# Editing a nanobody against a copper chaperone

The target is a copper chaperone from Bacteroidota: MKSILILAALFATATATQAQIKNAETATVKVNGNCGMCETTIEKAGSKAKISKTDWNSETGMAVITFDAKKTSLDEVLKRIALSGYDNVNYTAPTAVYDKLHGCCKYDRVKSETAKPVDAPL

The starting binder is a 118-residue nanobody: EVQLQESGGGLVQAGGSLRLSCAASGSTIRNYFMGWYRQAPGKQREVVAVIFTDGDTFYVDSVKGRFTISRDNAKNTVYLQMNSLKPEDTAVYYCNVELIRPPLYQEWGKGTLVTVSS

Structure prediction before any mutation:
Amino acid sequence: MKSILILAALFATATATQAQIKNAETATVKVNGNCGMCETTIEKAGSKAKISKTDWNSETGMAVITFDAKKTSLDEVLKRIALSGYDNVNYTAPTAVYDKLHGCCKYDRVKSETAKPVDAPL
Amino acid sequence: EVQLQESGGGLVQAGGSLRLSCAASGSTIRNYFMGWYRQAPGKQREVVAVIFTDGDTFYVDSVKGRFTISRDNAKNTVYLQMNSLKPEDTAVYYCNVELIRPPLYQEWGKGTLVTVSS
Repeated sequence: MKSILILAALFATATATQAQIKNAETATVKVNGNCGMCETTIEKAGSKAKISKTDWNSETGMAVITFDAKKTSLDEVLKRIALSGYDNVNYTAPTAVYDKLHGCCKYDRVKSETAKPVDAPL
Repeated sequence: EVQLQESGGGLVQAGGSLRLSCAASGSTIRNYFMGWYRQAPGKQREVVAVIFTDGDTFYVDSVKGRFTISRDNAKNTVYLQMNSLKPEDTAVYYCNVELIRPPLYQEWGKGTLVTVSS
């Protein structure tokens, strides 16, 4: 009678991981990459303490991004991931950063039909 | 159709400073990564610095703390402030723009020579 009513309330505790990001929103988006080395770089670029967390799956190419919608946006997280070398649905990586990726990380890029690979003179 | 024109290169003694400018025409730079790259004789072109529309930046390790990239959207111009120059900074410096959103598209400037004498 008396011992059952106390223990049942303890099972409803929220996980501590979600308490780190206030005003959390979550999105799942494609981020181009090939391997586990990509995972480390993508997740580091897409994660900021108390602001965003990125979990990228190398088998599916999908990133689960949780972010504080009052401090940042999905767009801002995806821009930072692209700056680390990884094309995604919203942003393209700077080519010089992409070119410096490790060989297993050099995923195939989708180019414009009008792209002009131009060598600068001198 | 973006056209880029670099300026500010020249000869400078080691320890000195230069400021490079890259003026863009034909389109606003608001939707582009802006970057500076360099190519020393006999070497591959390498990134020096990149700046996003929101001011986030990346630098190659060899220039961190010495070089600063910036942009002025009202003047449609990107800058590279180069301090504490070393002889190994000698190269042709190129301005670059890349669309920040798909599809993949970029343009290059013609380059400006920077020579750092020892």

The site centres on a target loop, Asn88 to Pro94. Around it lie helical residues, including Asp75, Leu83, Thr95 and Ala96, and another loop, Arg109 to Ser112. The nanobody meets this surface with its binding loops, CDR1, CDR2 and CDR3, and part of its framework. Numbering is sequential along each chain and follows no antibody scheme.

All structures, and all verdicts on whether an edit helps, harms or preserves binding, are computed rather than measured. Each trial edits the reference, the best binder so far.

## Trial 1

What does Phe52→Asp/Gln106→His do to the starting design?

Result: The predicted effect is negative. In the reference, CDR2's Phe52 rests against target Leu83 and Pro94, while CDR3's Gln106 grazes target Thr95. The variant cannot be placed reliably, perhaps because charged aspartate suits that nonpolar patch poorly.

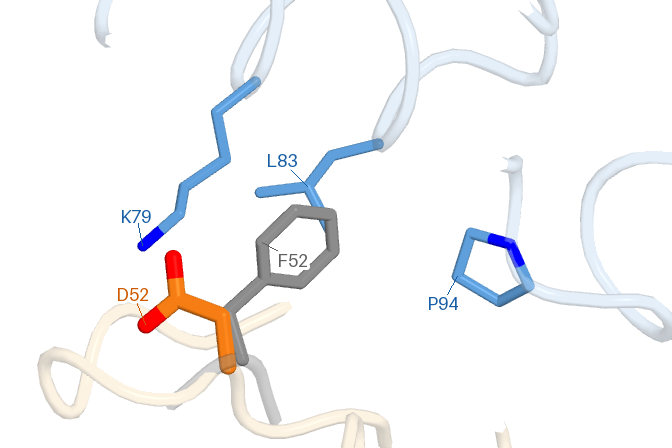
Phe52→Asp, with the old side chain gray, the new one orange, and target Lys79, Leu83 and Pro94 blue. Throughout, dashed lines are the polar contacts of just the one model drawn; the text goes by what most predictions agree on, which may be fewer bonds.

## Trial 2

How does Phe33→Tyr/Leu99→Arg fare?

Result: This variant is expected to be a much stronger binder and becomes the reference. In CDR1, Phe33 lay against target Thr92 and Pro94. Tyr33 keeps Pro94, reaches Leu83 and hydrogen-bonds to the Thr92 backbone, plausibly through its added hydroxyl. CDR3's Arg99 retains leucine's backbone bond to target Thr92, and binder Leu104 gains backbone bonds with target Val110 and Ser112. Neither edit can be credited alone.

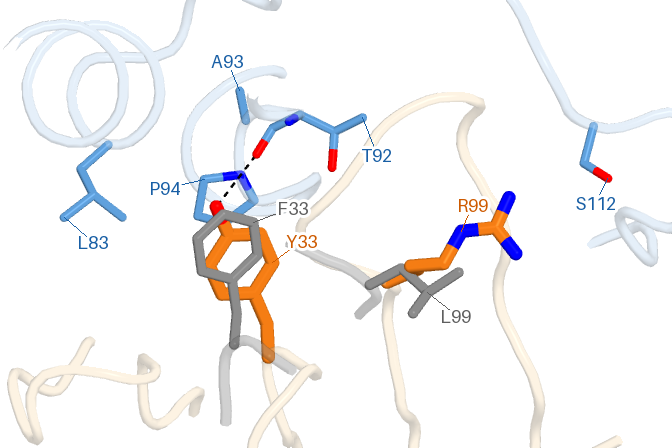
Phe33→Tyr/Leu99→Arg with target Leu83, Thr92, Pro94 and Ser112.

## Trial 3

What follows from Pro103→Phe/Tyr105→Val, both in CDR3?

Result: The predicted effect is strongly negative. Binder Pro103 sat against target Val110 and Ser112, whereas Tyr105 only brushed the target. No dependable binding arrangement emerges. Proline's rigidity may help shape CDR3, though either edit could be responsible.

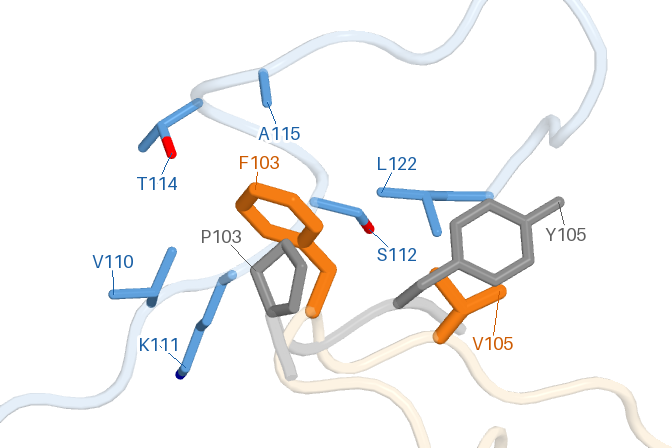
Pro103→Phe/Tyr105→Val with target Val110, Ser112, Thr114 and Ala115.

## Trial 4

How does Phe52→Lys/Phe58→Val/Gln106→Trp compare with the reference?

Result: A much weaker binder is expected, and its placement is uncertain. CDR2 gives up the Phe52 ring on target Leu83 and Pro94 and the Phe58 ring on target Lys100; binder Gln106 made only glancing contact. As in Trial 1, a charge facing the nonpolar patch may be unfavorable.

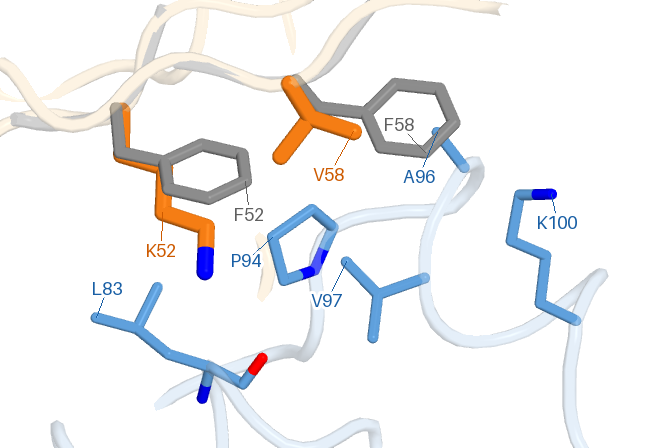
Phe52→Lys/Phe58→Val laid onto the reference pose, with target Leu83, Pro94 and Lys100.

## Trial 5

What happens with Arg99→Leu/Tyr105→His?

Result: The predicted effect is positive, and both edits carry forward. The restored Leu99 still bonds to target Thr92 through its backbone, so that bond does not require arginine. His105 gives up tyrosine's light contacts around target Ser112. Binder Tyr33 picks up target Ala93, while binder Leu104 loses its bond with target Val110. These contacts do not clearly explain the gain.

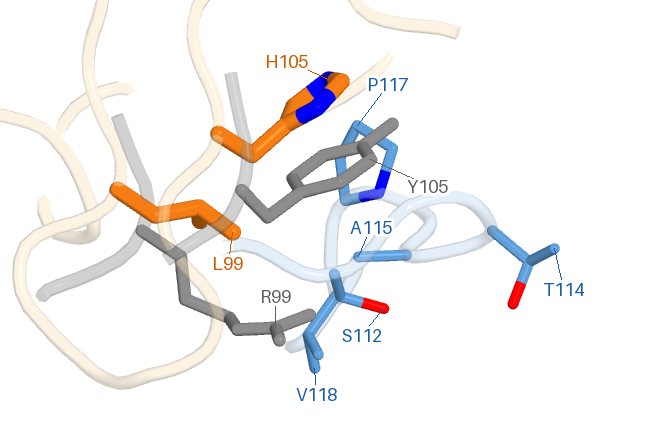
Arg99→Leu/Tyr105→His with target Ser112, Thr114 and Ala115.

## Trial 6

What is the effect of Gly26→Phe/Tyr32→Arg in CDR1?

Result: The variant is expected to be a far weaker binder. Neither original residue touched the target steadily, nor does Phe26. The nanobody now docks differently, with Arg32 against target Thr72 and hydrogen-bonded to its backbone. The original residues may support the shape of CDR1.

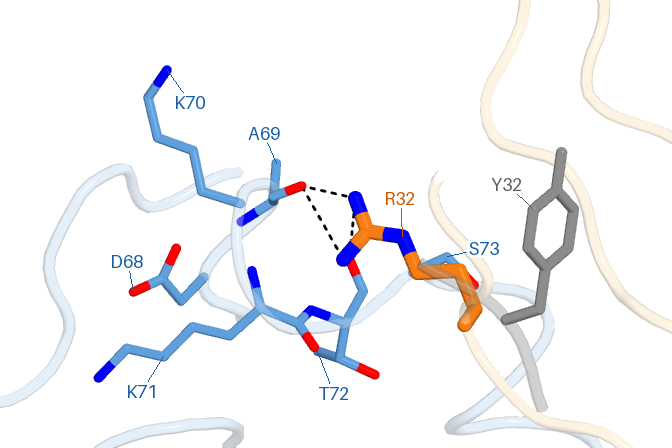
Tyr32→Arg, with the old binder laid onto the new pose beside target Lys71, Thr72 and Ser73.

## Trial 7

Where does Phe52→Ile/Phe58→Asn/His105→Phe lead?

Result: A stronger binder is expected, and it becomes the reference. Ile52 covers target Leu83 and Pro94 as phenylalanine did, suggesting that a nonpolar side chain suffices without a ring. Phe58 lay on target Ala96 and Lys100, whereas Asn58 merely skims Val97. Binder position 105 still lacks steady contact, and Tyr33 loses target Ala93. The source of the gain is unclear.

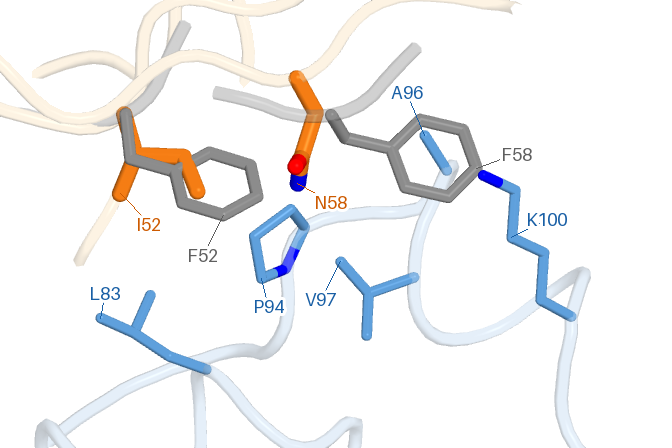
Phe52→Ile/Phe58→Asn with target Leu83, Pro94, Ala96, Val97 and Lys100.

## Trial 8

How does the design respond to Leu99→Pro/Arg101→Phe in CDR3?

Result: The predicted effect is large and negative. Arg101 formed a salt bridge with target Asp75 and both hydrogen-bonded to and leaned on target Tyr91. Phenylalanine, lacking charge and hydrogen-bond donors, keeps only the packing. Pro99 preserves the backbone bond to target Thr92, but binder Leu104 loses contact there, so both edits may contribute.

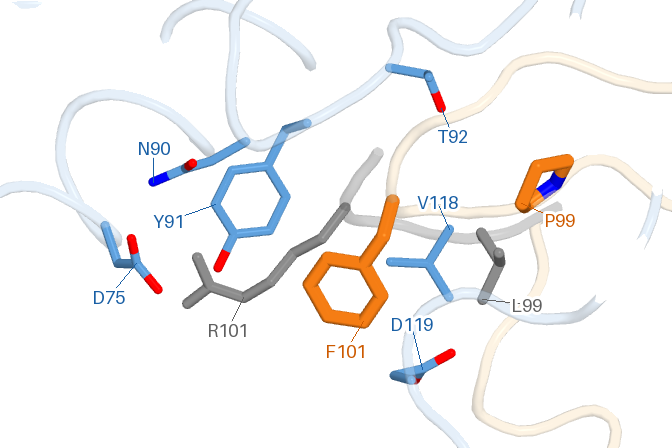
Leu99→Pro/Arg101→Phe with target Asp75, Tyr91 and Thr92.

## Trial 9

What about Glu98→Tyr/Pro102→Val, also in CDR3?

Result: This is expected to be a much weaker binder. Glu98 hydrogen-bonded to the side chain and backbone of target Thr95, and Pro102 nestled against target Asn90, Tyr91 and Thr92. The variant has no trustworthy pose. Tyrosine may fail to replace the carboxylate's bonds, and valine may loosen the loop.

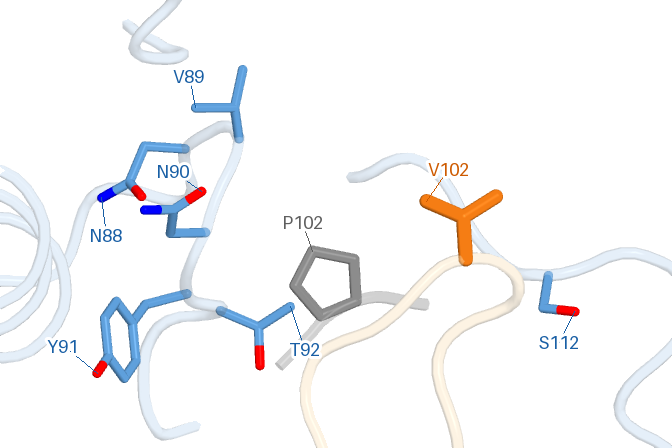
Pro102→Val laid onto the reference pose, with target Asn90, Tyr91 and Thr92.

## Trial 10

What does Tyr33→Lys/Leu104→Asn do?

Result: A strongly negative effect is predicted. Binder Tyr33 covered target Leu83 and Pro94, while CDR3's Leu104 fitted among target Thr92, Arg109, Val110 and Lys111. Both replacements are more polar, which may explain why no convincing complex emerges.

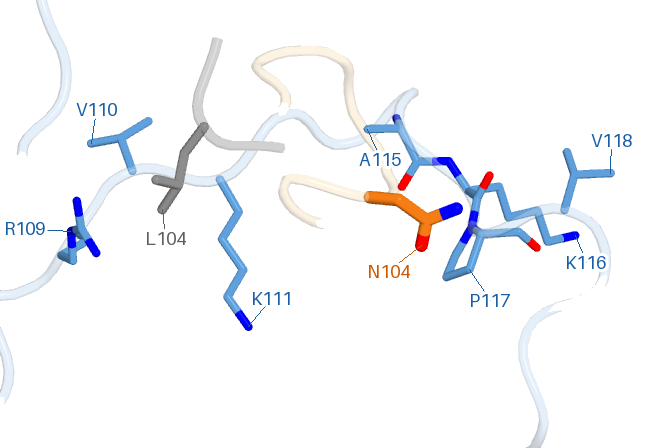
Leu104→Asn laid onto the reference pose, with target Arg109, Val110 and Lys111.

## Trial 11

How does Leu99→Met/Arg101→Gln turn out?

Result: A far weaker binder is expected. Met99 keeps the backbone bond to target Thr92. Gln101 still lies against target Tyr91, but loses the hydrogen bond to it and the salt bridge with Asp75. Together with Trial 8, this suggests that arginine's charge and reach matter, and that polarity alone is no substitute.

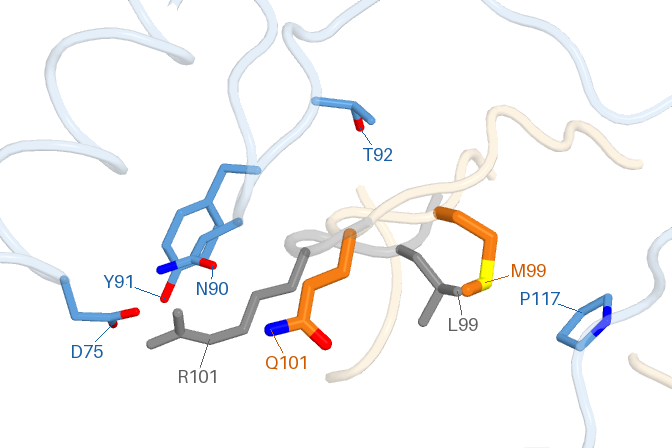
Leu99→Met/Arg101→Gln with target Asp75, Tyr91 and Thr92.

## Trial 12

What comes of Thr53→Gln/Glu98→Leu/Arg101→Tyr?

Result: The predicted effect is strongly negative. The nanobody adopts a different pose, in which CDR2 position 53 loses its faint contact with target Lys79. Leu98 only grazes target Thr28, Val29 and Leu74, and Tyr101 brushes target Thr114. Removing the charged partners of target Thr95 and Asp75 probably unseats CDR3.

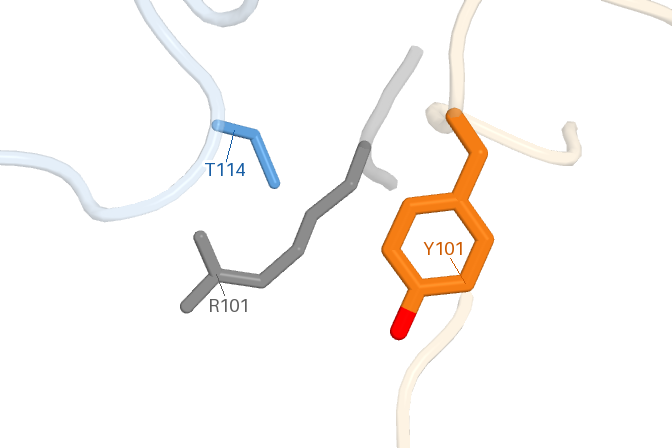
Arg101→Tyr, with the old binder laid onto the new pose beside target Thr114.

## Trial 13

How does Tyr33→Phe/Leu104→Gly compare?

Result: The variant is expected to be a much weaker binder. Phenylalanine lacks the hydroxyl that likely bonded to the backbone of target Thr92, and glycine has no side chain to set against target Arg109 to Lys111. No reliable pose is found, and the two losses cannot be separated.

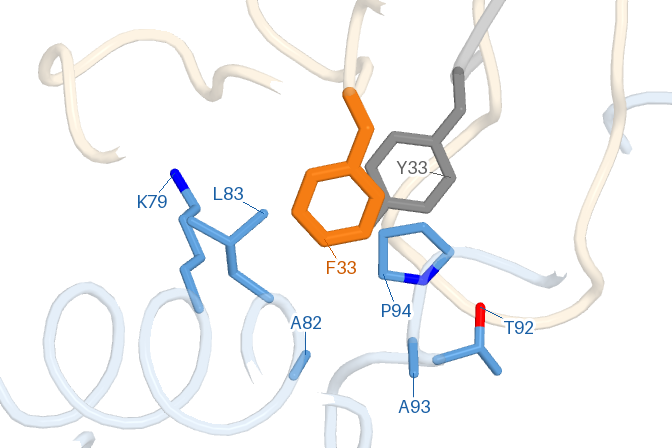
Tyr33→Phe with target Leu83, Thr92 and Pro94.

## Trial 14

What happens with Val50→Leu/Leu104→Gln/Glu107→Ile?

Result: The predicted effect is negative. CDR2's Val50 scarcely reached target Ala96; the larger Leu50 meets Leu83 and Pro94. Gln104 trades leucine's packing and its backbone bond with target Ser112 for a hydrogen bond to Thr95. CDR3 position 107 has no steady contact either way. The pose shifts, adding some packing elsewhere but breaking the bonds from binder Leu99 and Arg101 to target Thr92 and Asp75.

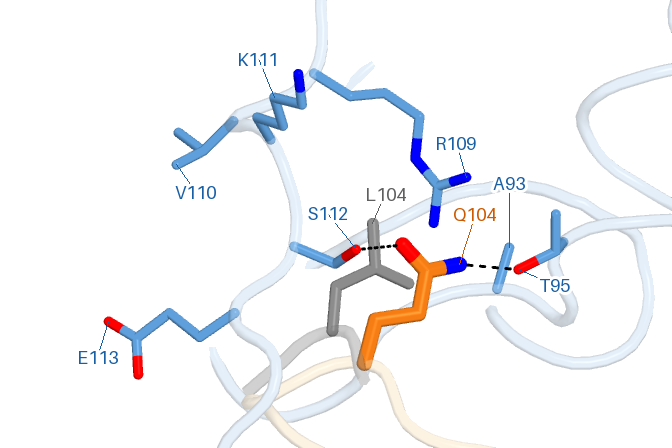
Leu104→Gln with target Thr95, Arg109, Val110, Lys111 and Ser112.

## Trial 15

Where does Val50→Ile/Leu104→Asn lead?

Result: A weaker binder is expected. Ile50 also reaches target Leu83 and Pro94, while Asn104 retains only target Lys111. The pose again shifts, the same bonds break, and binder Ile52 moves from target Pro94 to Lys79. Extra bulk at position 50, polarity at 104, or both may displace the nanobody.

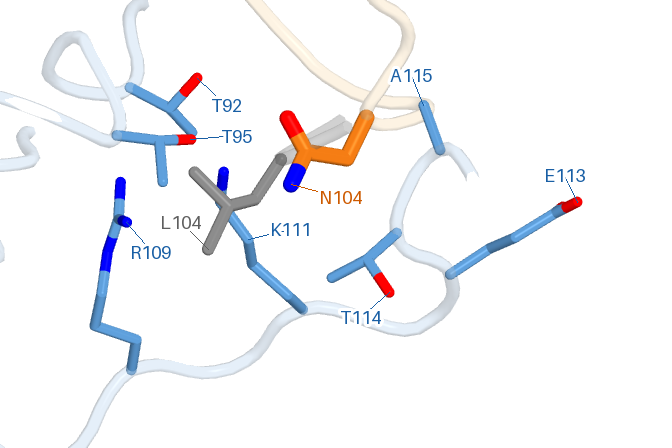
Leu104→Asn with target Thr92, Arg109 and Lys111.

## Trial 16

What is the effect of Arg101→Ser/Leu104→Gly?

Result: The prediction is a large negative effect. Serine is short and uncharged, a poor replacement for arginine against target Asp75 and Tyr91, and glycine removes the side chain that met target Arg109 to Lys111. The variant cannot be positioned with confidence, plausibly because both anchors are gone.

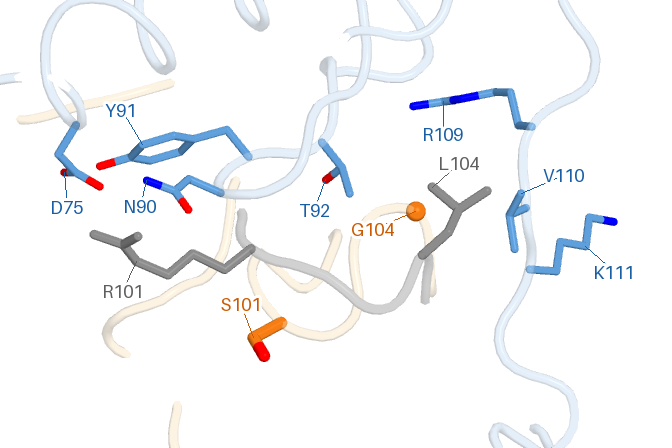
Arg101→Ser/Leu104→Gly laid onto the reference pose, with target Asp75, Tyr91, Arg109 and Lys111.

## The best design

The best design overall comes from Trial 7: EVQLQESGGGLVQAGGSLRLSCAASGSTIRNYYMGWYRQAPGKQREVVAVIITDGDTNYVDSVKGRFTISRDNAKNTVYLQMNSLKPEDTAVYYCNVELIRPPLFQEWGKGTLVTVSS

It carries Phe33→Tyr/Phe52→Ile/Phe58→Asn/Tyr105→Phe, with position 99 back at leucine. Its interface is confidently modelled, and it is expected to be a much stronger binder than the starting design.

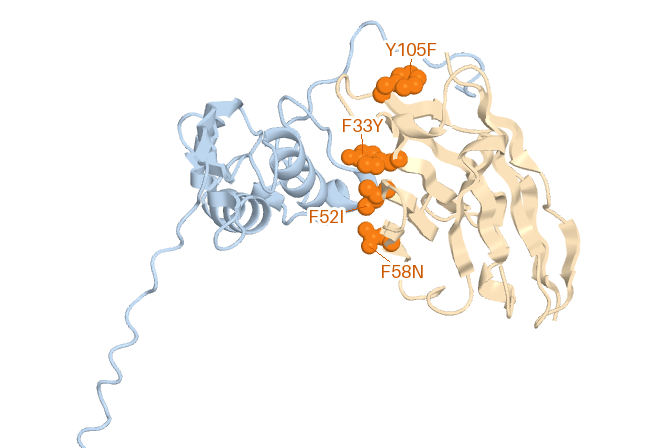
The final complex, with the target pale blue, the binder pale orange and side chains that differ from the start as orange spheres.

## What this target wants

Every trial combines edits, so preferences at single positions are inferences. The predictions favor a CDR3 that follows the target's central loop, with binder Leu99 and Ile100 bonding through their backbones to target Thr92. Around these, they favor glutamate at 98 for hydrogen bonds with target Thr95, arginine at 101 for target Asp75 and Tyr91, and prolines at 102 and 103. At 104 they favor nonpolar leucine, set against target Arg109 to Lys111.

For the target's Leu83 and Pro94 patch, they favor a nonpolar side chain such as isoleucine at binder position 52, and tyrosine at 33, which also hydrogen-bonds to the target backbone.

They disfavor designs that put a charge at binder position 33 or 52, neutralize 98 or 101, or make 104 polar or tiny. Added packing at 50 does not rescue a polar 104, and even positions without steady contact, such as 26 and 32, may not be free to change.